Biochemist: The target is the Gp37 protein: MIGEVEAAIVERLTGQLTGVKVEAFPDKPDTYNMHHPKGTVLVAFGRSTYSAPRSIDLVVQERRVEWDITLLMRNLRDHAGAYDVLDAIRLVLTGWRTSGCGKLMPVREQFLDQRQGVWTFVLTMAHSVTVVECAEEEDLPLLKRVNTEDDYGTTQAPPGEPDDD

The starting binder is: GRDLTREELEELRAILREVLLPYNGGRPPAEQQLRYYFLFFHRWFRRNEGSDDFDVANLTPDQARYYMRRFVRHLDRNR

Predicted structure:
């Protein structure tokens, strides 16, 4: 699910922005190198938080998902610089949704860095996704739908901690 | 989180450069690569340790060294 939503955001921005490269955030810093003459926009999953379940019979809860949109731009103000691209991303994504998700909305914008003529900004966008427990398949000739009283009510671990930390 | 000043950025980068030496074969990374390591550290920190009230701009030098060492261990395990 996360990978599909990431790809949808990349596709949306690629189709709506001009003059910049849009891609998923690279896996490793060792080999990454920005080559685009104007700039690059990187899309990454940020983090999720889960609300308490809404029902004692079913696990139904809200997942708030944050997405980090990183701008690496060669210009700040001139000719589709960082300010123009930041404004464009905000316009393009605010209120937009992909299938199965709530509408994106801006959470925060932050200047991060300027070095060697590259300006770095991070825009955080968030939306909600409803999480529903997995329904077990019943007997083949009959599927009876009842509120499942489930052992899935045992606490699942929160989204994983960093492995070795 | 607030924007980092130039002085804060240079201090944090100096610490990150130091911490990366063992990971990078005893050599400092090129300055362009240091930008990407810092960007990756910032993202890693926000995902794993930070909050709206505790971000990279709030780190003391000792805290920065501590978290950057943890970040580099994470990178090393995922080579």
């Amino acid at each position: 699910m996360i990978g599909e939503v990431e790809a949808a955001i990349v596709e949306r921005l690629t189709g709506q922005l001009t003059g910049v490269k849009v891609e998923a955030f690279p896996d490793k810093p060792d080999t990454y190198n920005m080559h685009h003459p104007k700039g690059t926009v990187l899309v990454a999953f940020g983090r999720s938080t889960y609300s308490a379940p809404r029902s004692i019979d079913l696990v139904v809860q809200e997942r708030r998902v944050e997405w980090d949109i990183t701008l690496l731009m060669r210009n700040l103000r001139d000719h589709a610089g960082a300010y123009d691209v930041l404004d464009a991303i905000r316009l393009v994504l605010t209120g937009w949704r992909t299938s199965g998700c709530g509408k994106l909305m801006p959470v925060r914008e932050q200047f991060l860095d300027q070095r060697q003529g590259v300006w770095t900004f991070v825009l955080t966008m968030a939306h909600s996704v409803t999480v529903v427990e997995c329904a077990e398949e019943e007997d083949l000739p009959l599927l009876k739908r009842v509120n499942t009283e489930d052992d899935y009510g045992t606490t699942q671990a929160p989204p994983g901690e960093p492995d070795d930390d | 989180g607030r924007d980092l000043t130039r002085e804060e950025l240079e201090e944090l980068r100096a610490i990150l450069r130091e911490v990366l030496l063992p990971y990078n074969g005893g050599r400092p990374p090129a300055e362009q690569q240091l930008r990407y390591y810092f960007l990756f550290f910032h993202r890693w920190f926000r995902r794993n340790e930070g909050s709206d009230d505790f971000d990279v701009a709030n780190l003391t030098p000792d805290q920065a060294r501590y978290y950057m060492r943890r970040f580099v261990r994470h990178l090393d395990r995922n080579r």

Structural biologist: Every structure and outcome here is a computed prediction, and none is a laboratory measurement.

Biochemist: The first step makes L39F and R46S in the binder. L39 rests on target F25 and T70, and R46 lies near the like-charged target R108. Is that a gain or a loss for binding?

Structural biologist: A predicted loss. The variant cannot be placed reliably on the target. Phenylalanine may be too bulky, but either change could be responsible. The starting design remains our template, the best so far.

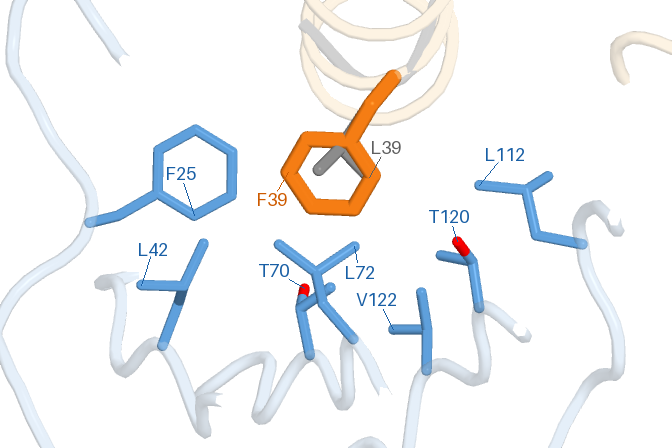
L39F overlaid on the earlier pose near target F25 and T70, with the old side chain gray, the new orange and target residues blue. In every panel, a dashed line is a polar contact in that particular model; the text counts only contacts that most of the models share.

Biochemist: Binder R13, in helix 1, forms a salt bridge with target D113 and lies against R115, while loop residue D55 grazes target Q110. Does R13K with D55P favour binding or disfavour it?

Structural biologist: The prediction disfavours it, and no dependable arrangement emerges. Proline might distort the loop, though its effect cannot be separated from the lysine's.

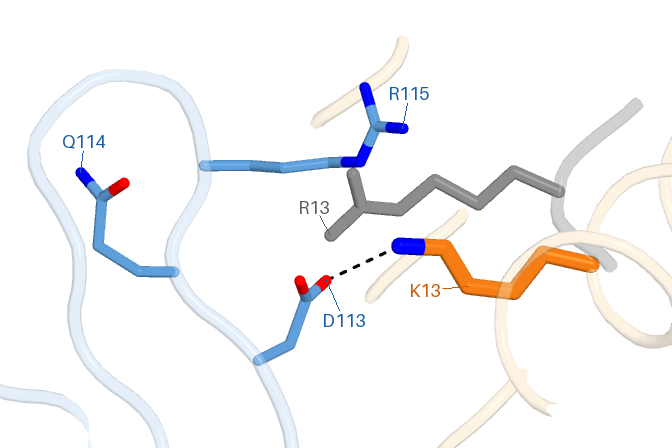
R13K beside target D113, Q114 and R115.

Biochemist: Can Y23F, L39I and R70K together be considered beneficial? Y23 hydrogen-bonds to target D30, L39 meets target F25 and T70, and R70 skims target D165.

Structural biologist: No, they are predicted to be inconsequential. F23 and K70 hold no lasting contact, and I39 trades target T70 for T120. The tyrosine's hydrogen bond looks dispensable.

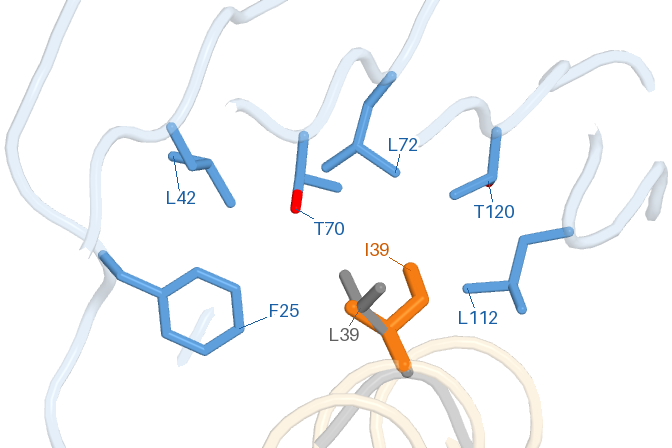
L39I among target F25, T70 and T120.

Biochemist: In the binder's loops, R2 bonds through its backbone to target Q110, which D55 brushes. Would R2M and D55E make it bind any differently?

Structural biologist: Essentially no differently, as modelled. M2 keeps the backbone bond, which presumably needs no particular side chain. E55 gains a salt bridge to target R108 without evident benefit.

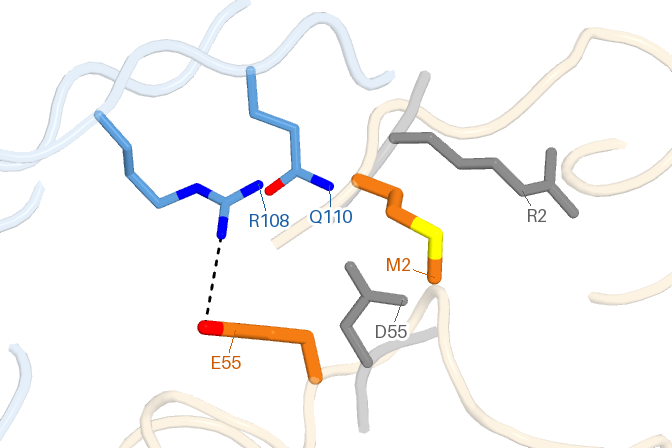
R2M and D55E near target R108 and Q110.

Biochemist: Is R13N alone, removing the salt bridge to target D113, predicted to improve on the template?

Structural biologist: No, it is roughly equal. N13 hydrogen-bonds to target R115, and that bond, with relief from charge repulsion, may offset the lost bridge.

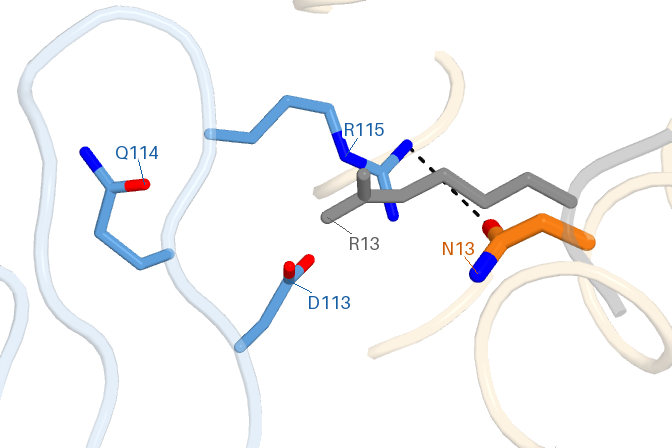
R13N next to target D113 and R115.

Biochemist: Next come D3L, Y23H and E31Y. D3 bonds to the backbone of target F111, Y23 bonds to target D30, and E31 pairs with target R115. Gain or loss?

Structural biologist: A computed loss, with the binder's placement uncertain. Disturbing these polar contacts together may be too much, but no single change can be blamed.

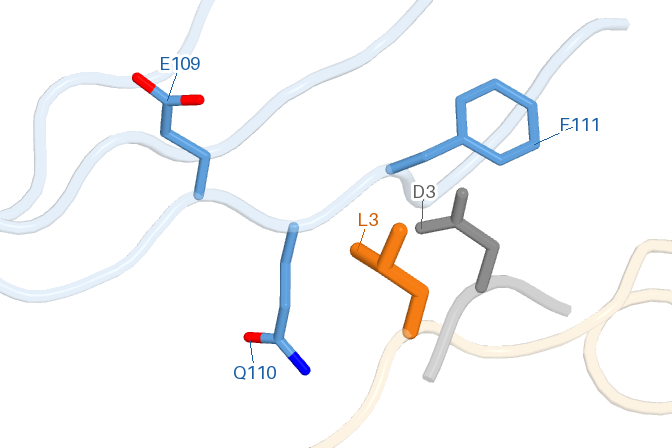
D3L alongside target E109, Q110 and F111.

Biochemist: Y37, in binder helix 2, covers target P29 and hydrogen-bonds to D30, and binder R77 pairs with target D164. Do Y37E and R77K favour binding?

Structural biologist: They are predicted to disfavour it, giving no trustworthy complex. Replacing a ring with a negative charge beside target D30 is a plausible cause, though not an isolated one.

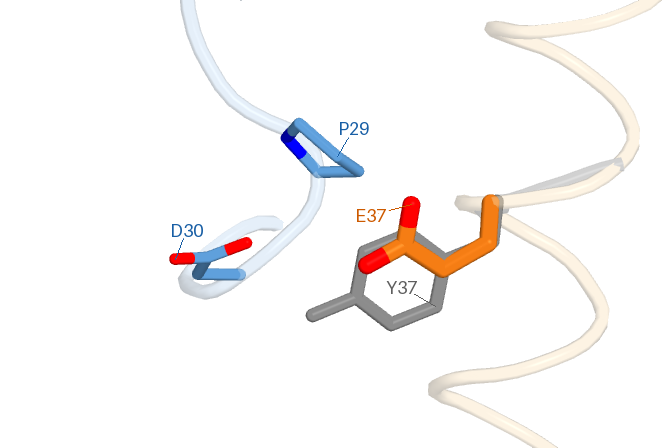
Y37E overlaid on the earlier pose beside target P29 and D30.

Biochemist: Are E10D, L39M and S51D beneficial? E10 pairs with target R115, L39 sits on target F25 and T70, and loop residue S51 has no regular partner.

Structural biologist: Yes, the prediction is better, and this becomes the template. D10 keeps the salt bridge, D51 just reaches target R47, and M39 adds target L42 and L72. Binder H42 also gains a hydrogen bond to target Q110. Flexible methionine may fill the hydrophobic patch on the target's strands better, though the changes share the credit.

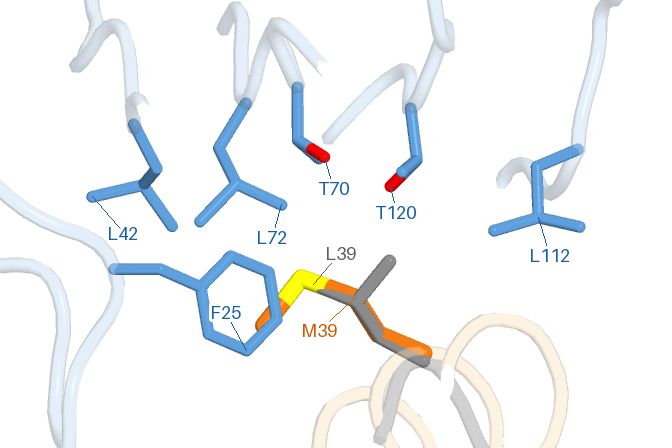
L39M among target F25, L42, T70 and L72.

Biochemist: Would F40Q, R47N and D52E alter binding? F40 lies along the target loop from F25 to P29, binder R47 bonds to target G46's backbone, and D52 forms salt bridges with target R47 and R108.

Structural biologist: Yes, weaker binding is expected. Q40 retains only target F25, N47 keeps its bond, and E52 loses both bridges. The binder shifts, giving up contacts with target Q110, F111 and D113. Losing the ring, the bridges or both could explain it.

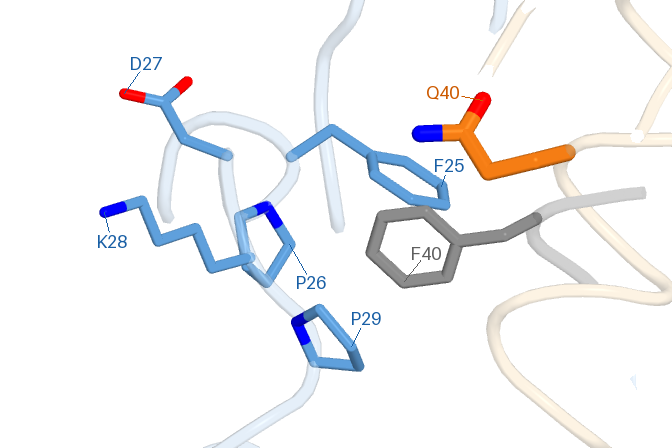
F40Q against the target loop from F25 to P29.

Biochemist: R35, in helix 2, bonds to the backbone of target R115 and touches V118. Is R35Q a gain or a loss?

Structural biologist: A predicted gain, and it joins the template. Q35 nestles against target D113, R115 and V118, hydrogen-bonding to T120 and the V118 backbone. A shorter, neutral amide probably suits this spot beside a target arginine.

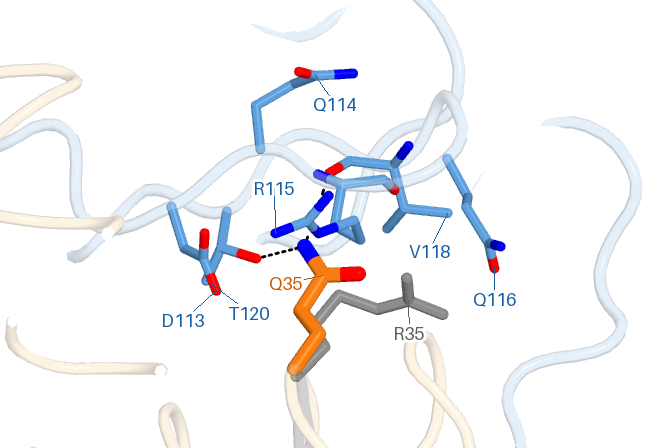
R35Q among target D113, R115, V118 and T120.

Biochemist: M39 spans target F25, L42, T70 and L72. Does the reversal M39L favour binding or disfavour it?

Structural biologist: It disfavours binding in the prediction, so methionine stays. Leucine touches target L112 but loses L42 and L72, suggesting that methionine's reach contributes to the earlier gain.

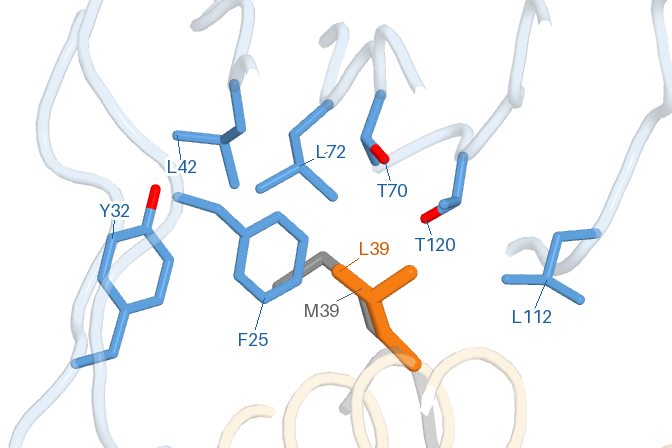
M39L near target F25, L42, L72 and L112.

Biochemist: H42, further along helix 2, leans on target L112. Can H42K be regarded as beneficial?

Structural biologist: No, it is predicted to be severely detrimental. There is no reliable complex to inspect, but a flat ring probably suits that leucine far better than a flexible, charged chain does.

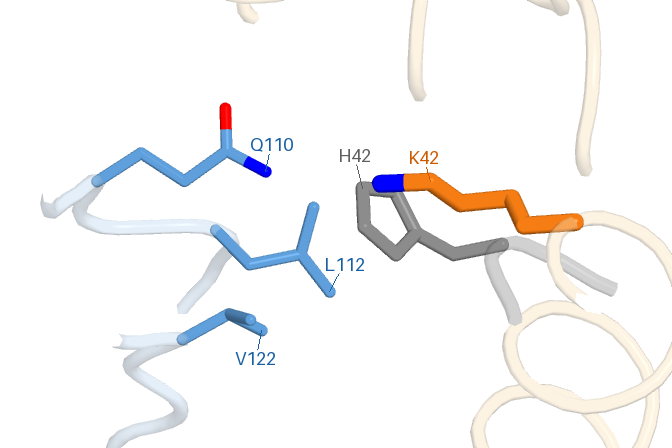
H42K beside target Q110, L112 and V122.

Biochemist: R13 pairs with target D113 and bonds to the Q114 backbone, close to R115. Binder Q33 bonds to target P29's backbone. Would R13Y with Q33R bind any differently?

Structural biologist: Yes, more strongly by prediction, and both enter the template. Y13 hydrogen-bonds to target D113 and lies against R115 without repelling it. R33 bonds to target N33 and the backbones of P29, D30 and Y32. Arginine's several donors may secure that loop, but either change could supply the gain.

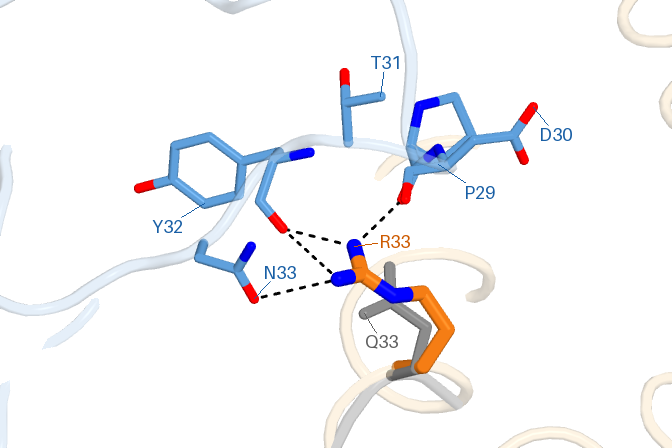
Q33R at the target loop from P29 to N33.

Biochemist: Binder Q32 rests against target Q116. Is Q32R predicted to be an improvement?

Structural biologist: No, about equal. R32 bonds to the backbone of target Q116 but approaches target R74, so the new bond and the repulsion may cancel.

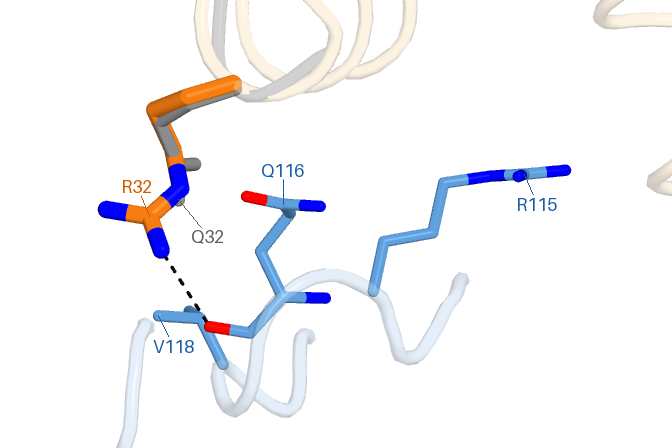
Q32R near target R115, Q116 and V118.

Biochemist: Suppose Q32R, at that Q116 contact, comes with L4P, where the binder's loop skims target F111 and L112. Gain or loss?

Structural biologist: Neither, as computed, so the template stands. P4 stays peripheral, and R32 again meets target Q116 near R74. Contacts elsewhere come and go, apparently balancing out.

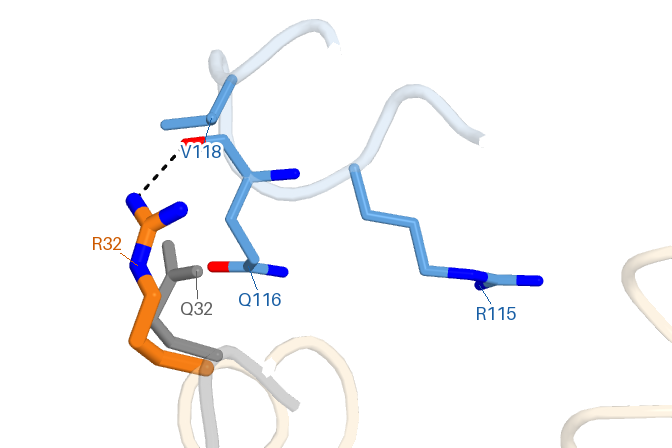
Q32R with target R115, Q116 and V118.

Biochemist: Does G1N with M39L favour binding? G1 grazes target R108 and Q110, and M39 now covers target F25, L42, T70, L72 and L112.

Structural biologist: The prediction seems to lean neither way, and methionine is retained. N1 remains marginal, while L39 keeps target F25, T70 and L72. Holding L72 may be why leucine is tolerated this time, although both the template and position 1 differ.

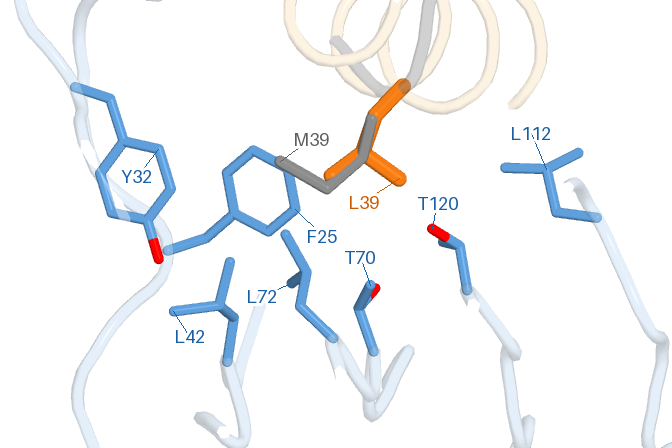
M39L among target F25, T70 and L72.

Biochemist: F40 lies across target F25, P26, K28, P29 and Y32. Is F40L beneficial?

Structural biologist: No, it is computed to be highly detrimental. L40 reaches only target F25 and P29, and new salt bridges from binder R33 and R79 to target D30 do not compensate. Together with the glutamine variant, this suggests that the loop needs a broad aromatic face.

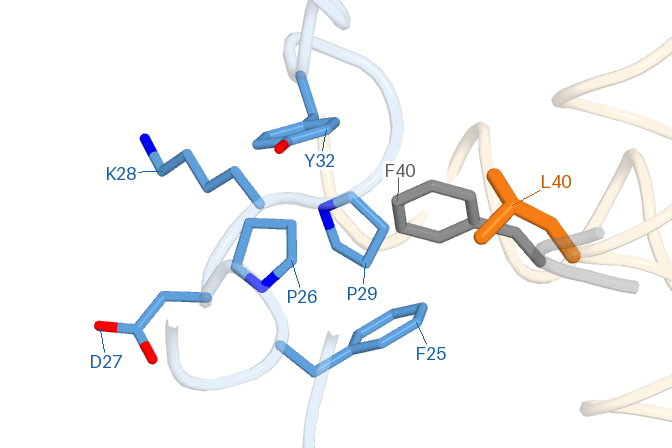
F40L beside target F25, P26, K28, P29 and Y32.

Biochemist: Binder R47, late in helix 2, touches target G46. Would R47A make a difference to binding?

Structural biologist: Essentially none is predicted. Alanine hardly reaches that glycine, so the long side chain probably contributes little.

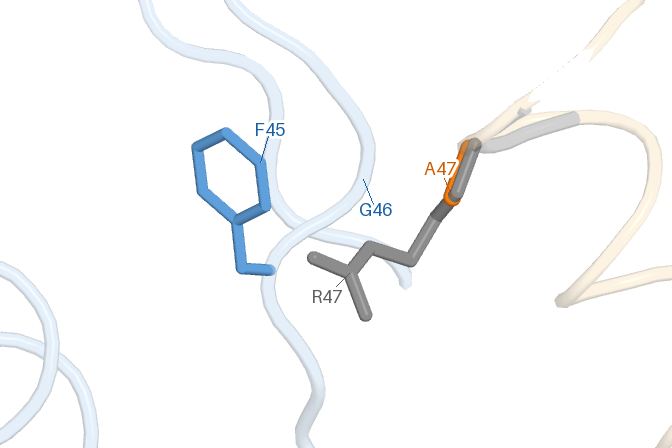
R47A near target F45 and G46.

Biochemist: Which design is best overall?

Structural biologist: The template carrying E10D, R13Y, Q33R, R35Q, L39M and S51D, which is predicted to bind far better than the start: GRDLTREELDELYAILREVLLPYNGGRPPAEQRLQYYFMFFHRWFRRNEGDDDFDVANLTPDQARYYMRRFVRHLDRNR

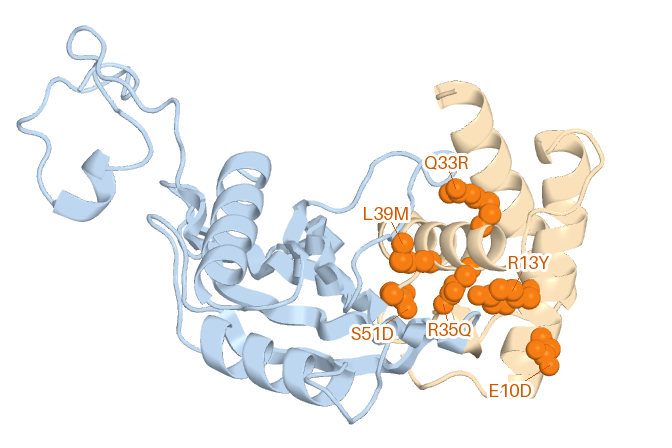
The final complex, with the target pale blue, the binder pale orange and side chains that differ from the start as orange spheres.

Biochemist: What does this target want from a binder?

Structural biologist: The predictions favour an interface carried by binder helix 2. That means phenylalanine at 40 against the target loop from F25 to Y32, histidine at 42 on target L112, and glutamine at 35 bonding to target V118 and T120. Position 39 suits a hydrophobic chain that reaches target L72, most dependably methionine.

Around that core, they favour binder Y13 and R33, supported only as a pair. The best design also keeps Y37 and acidic residues at 10 and 31 facing target R115, though their individual worth is unresolved. Changes tried at binder positions 1, 2, 4 and 32, and alanine at 47, matter little. Above all, the predictions argue against shrinking the ring at 40 or putting lysine at 42, and more tentatively against phenylalanine at 39 or an acid facing target D30.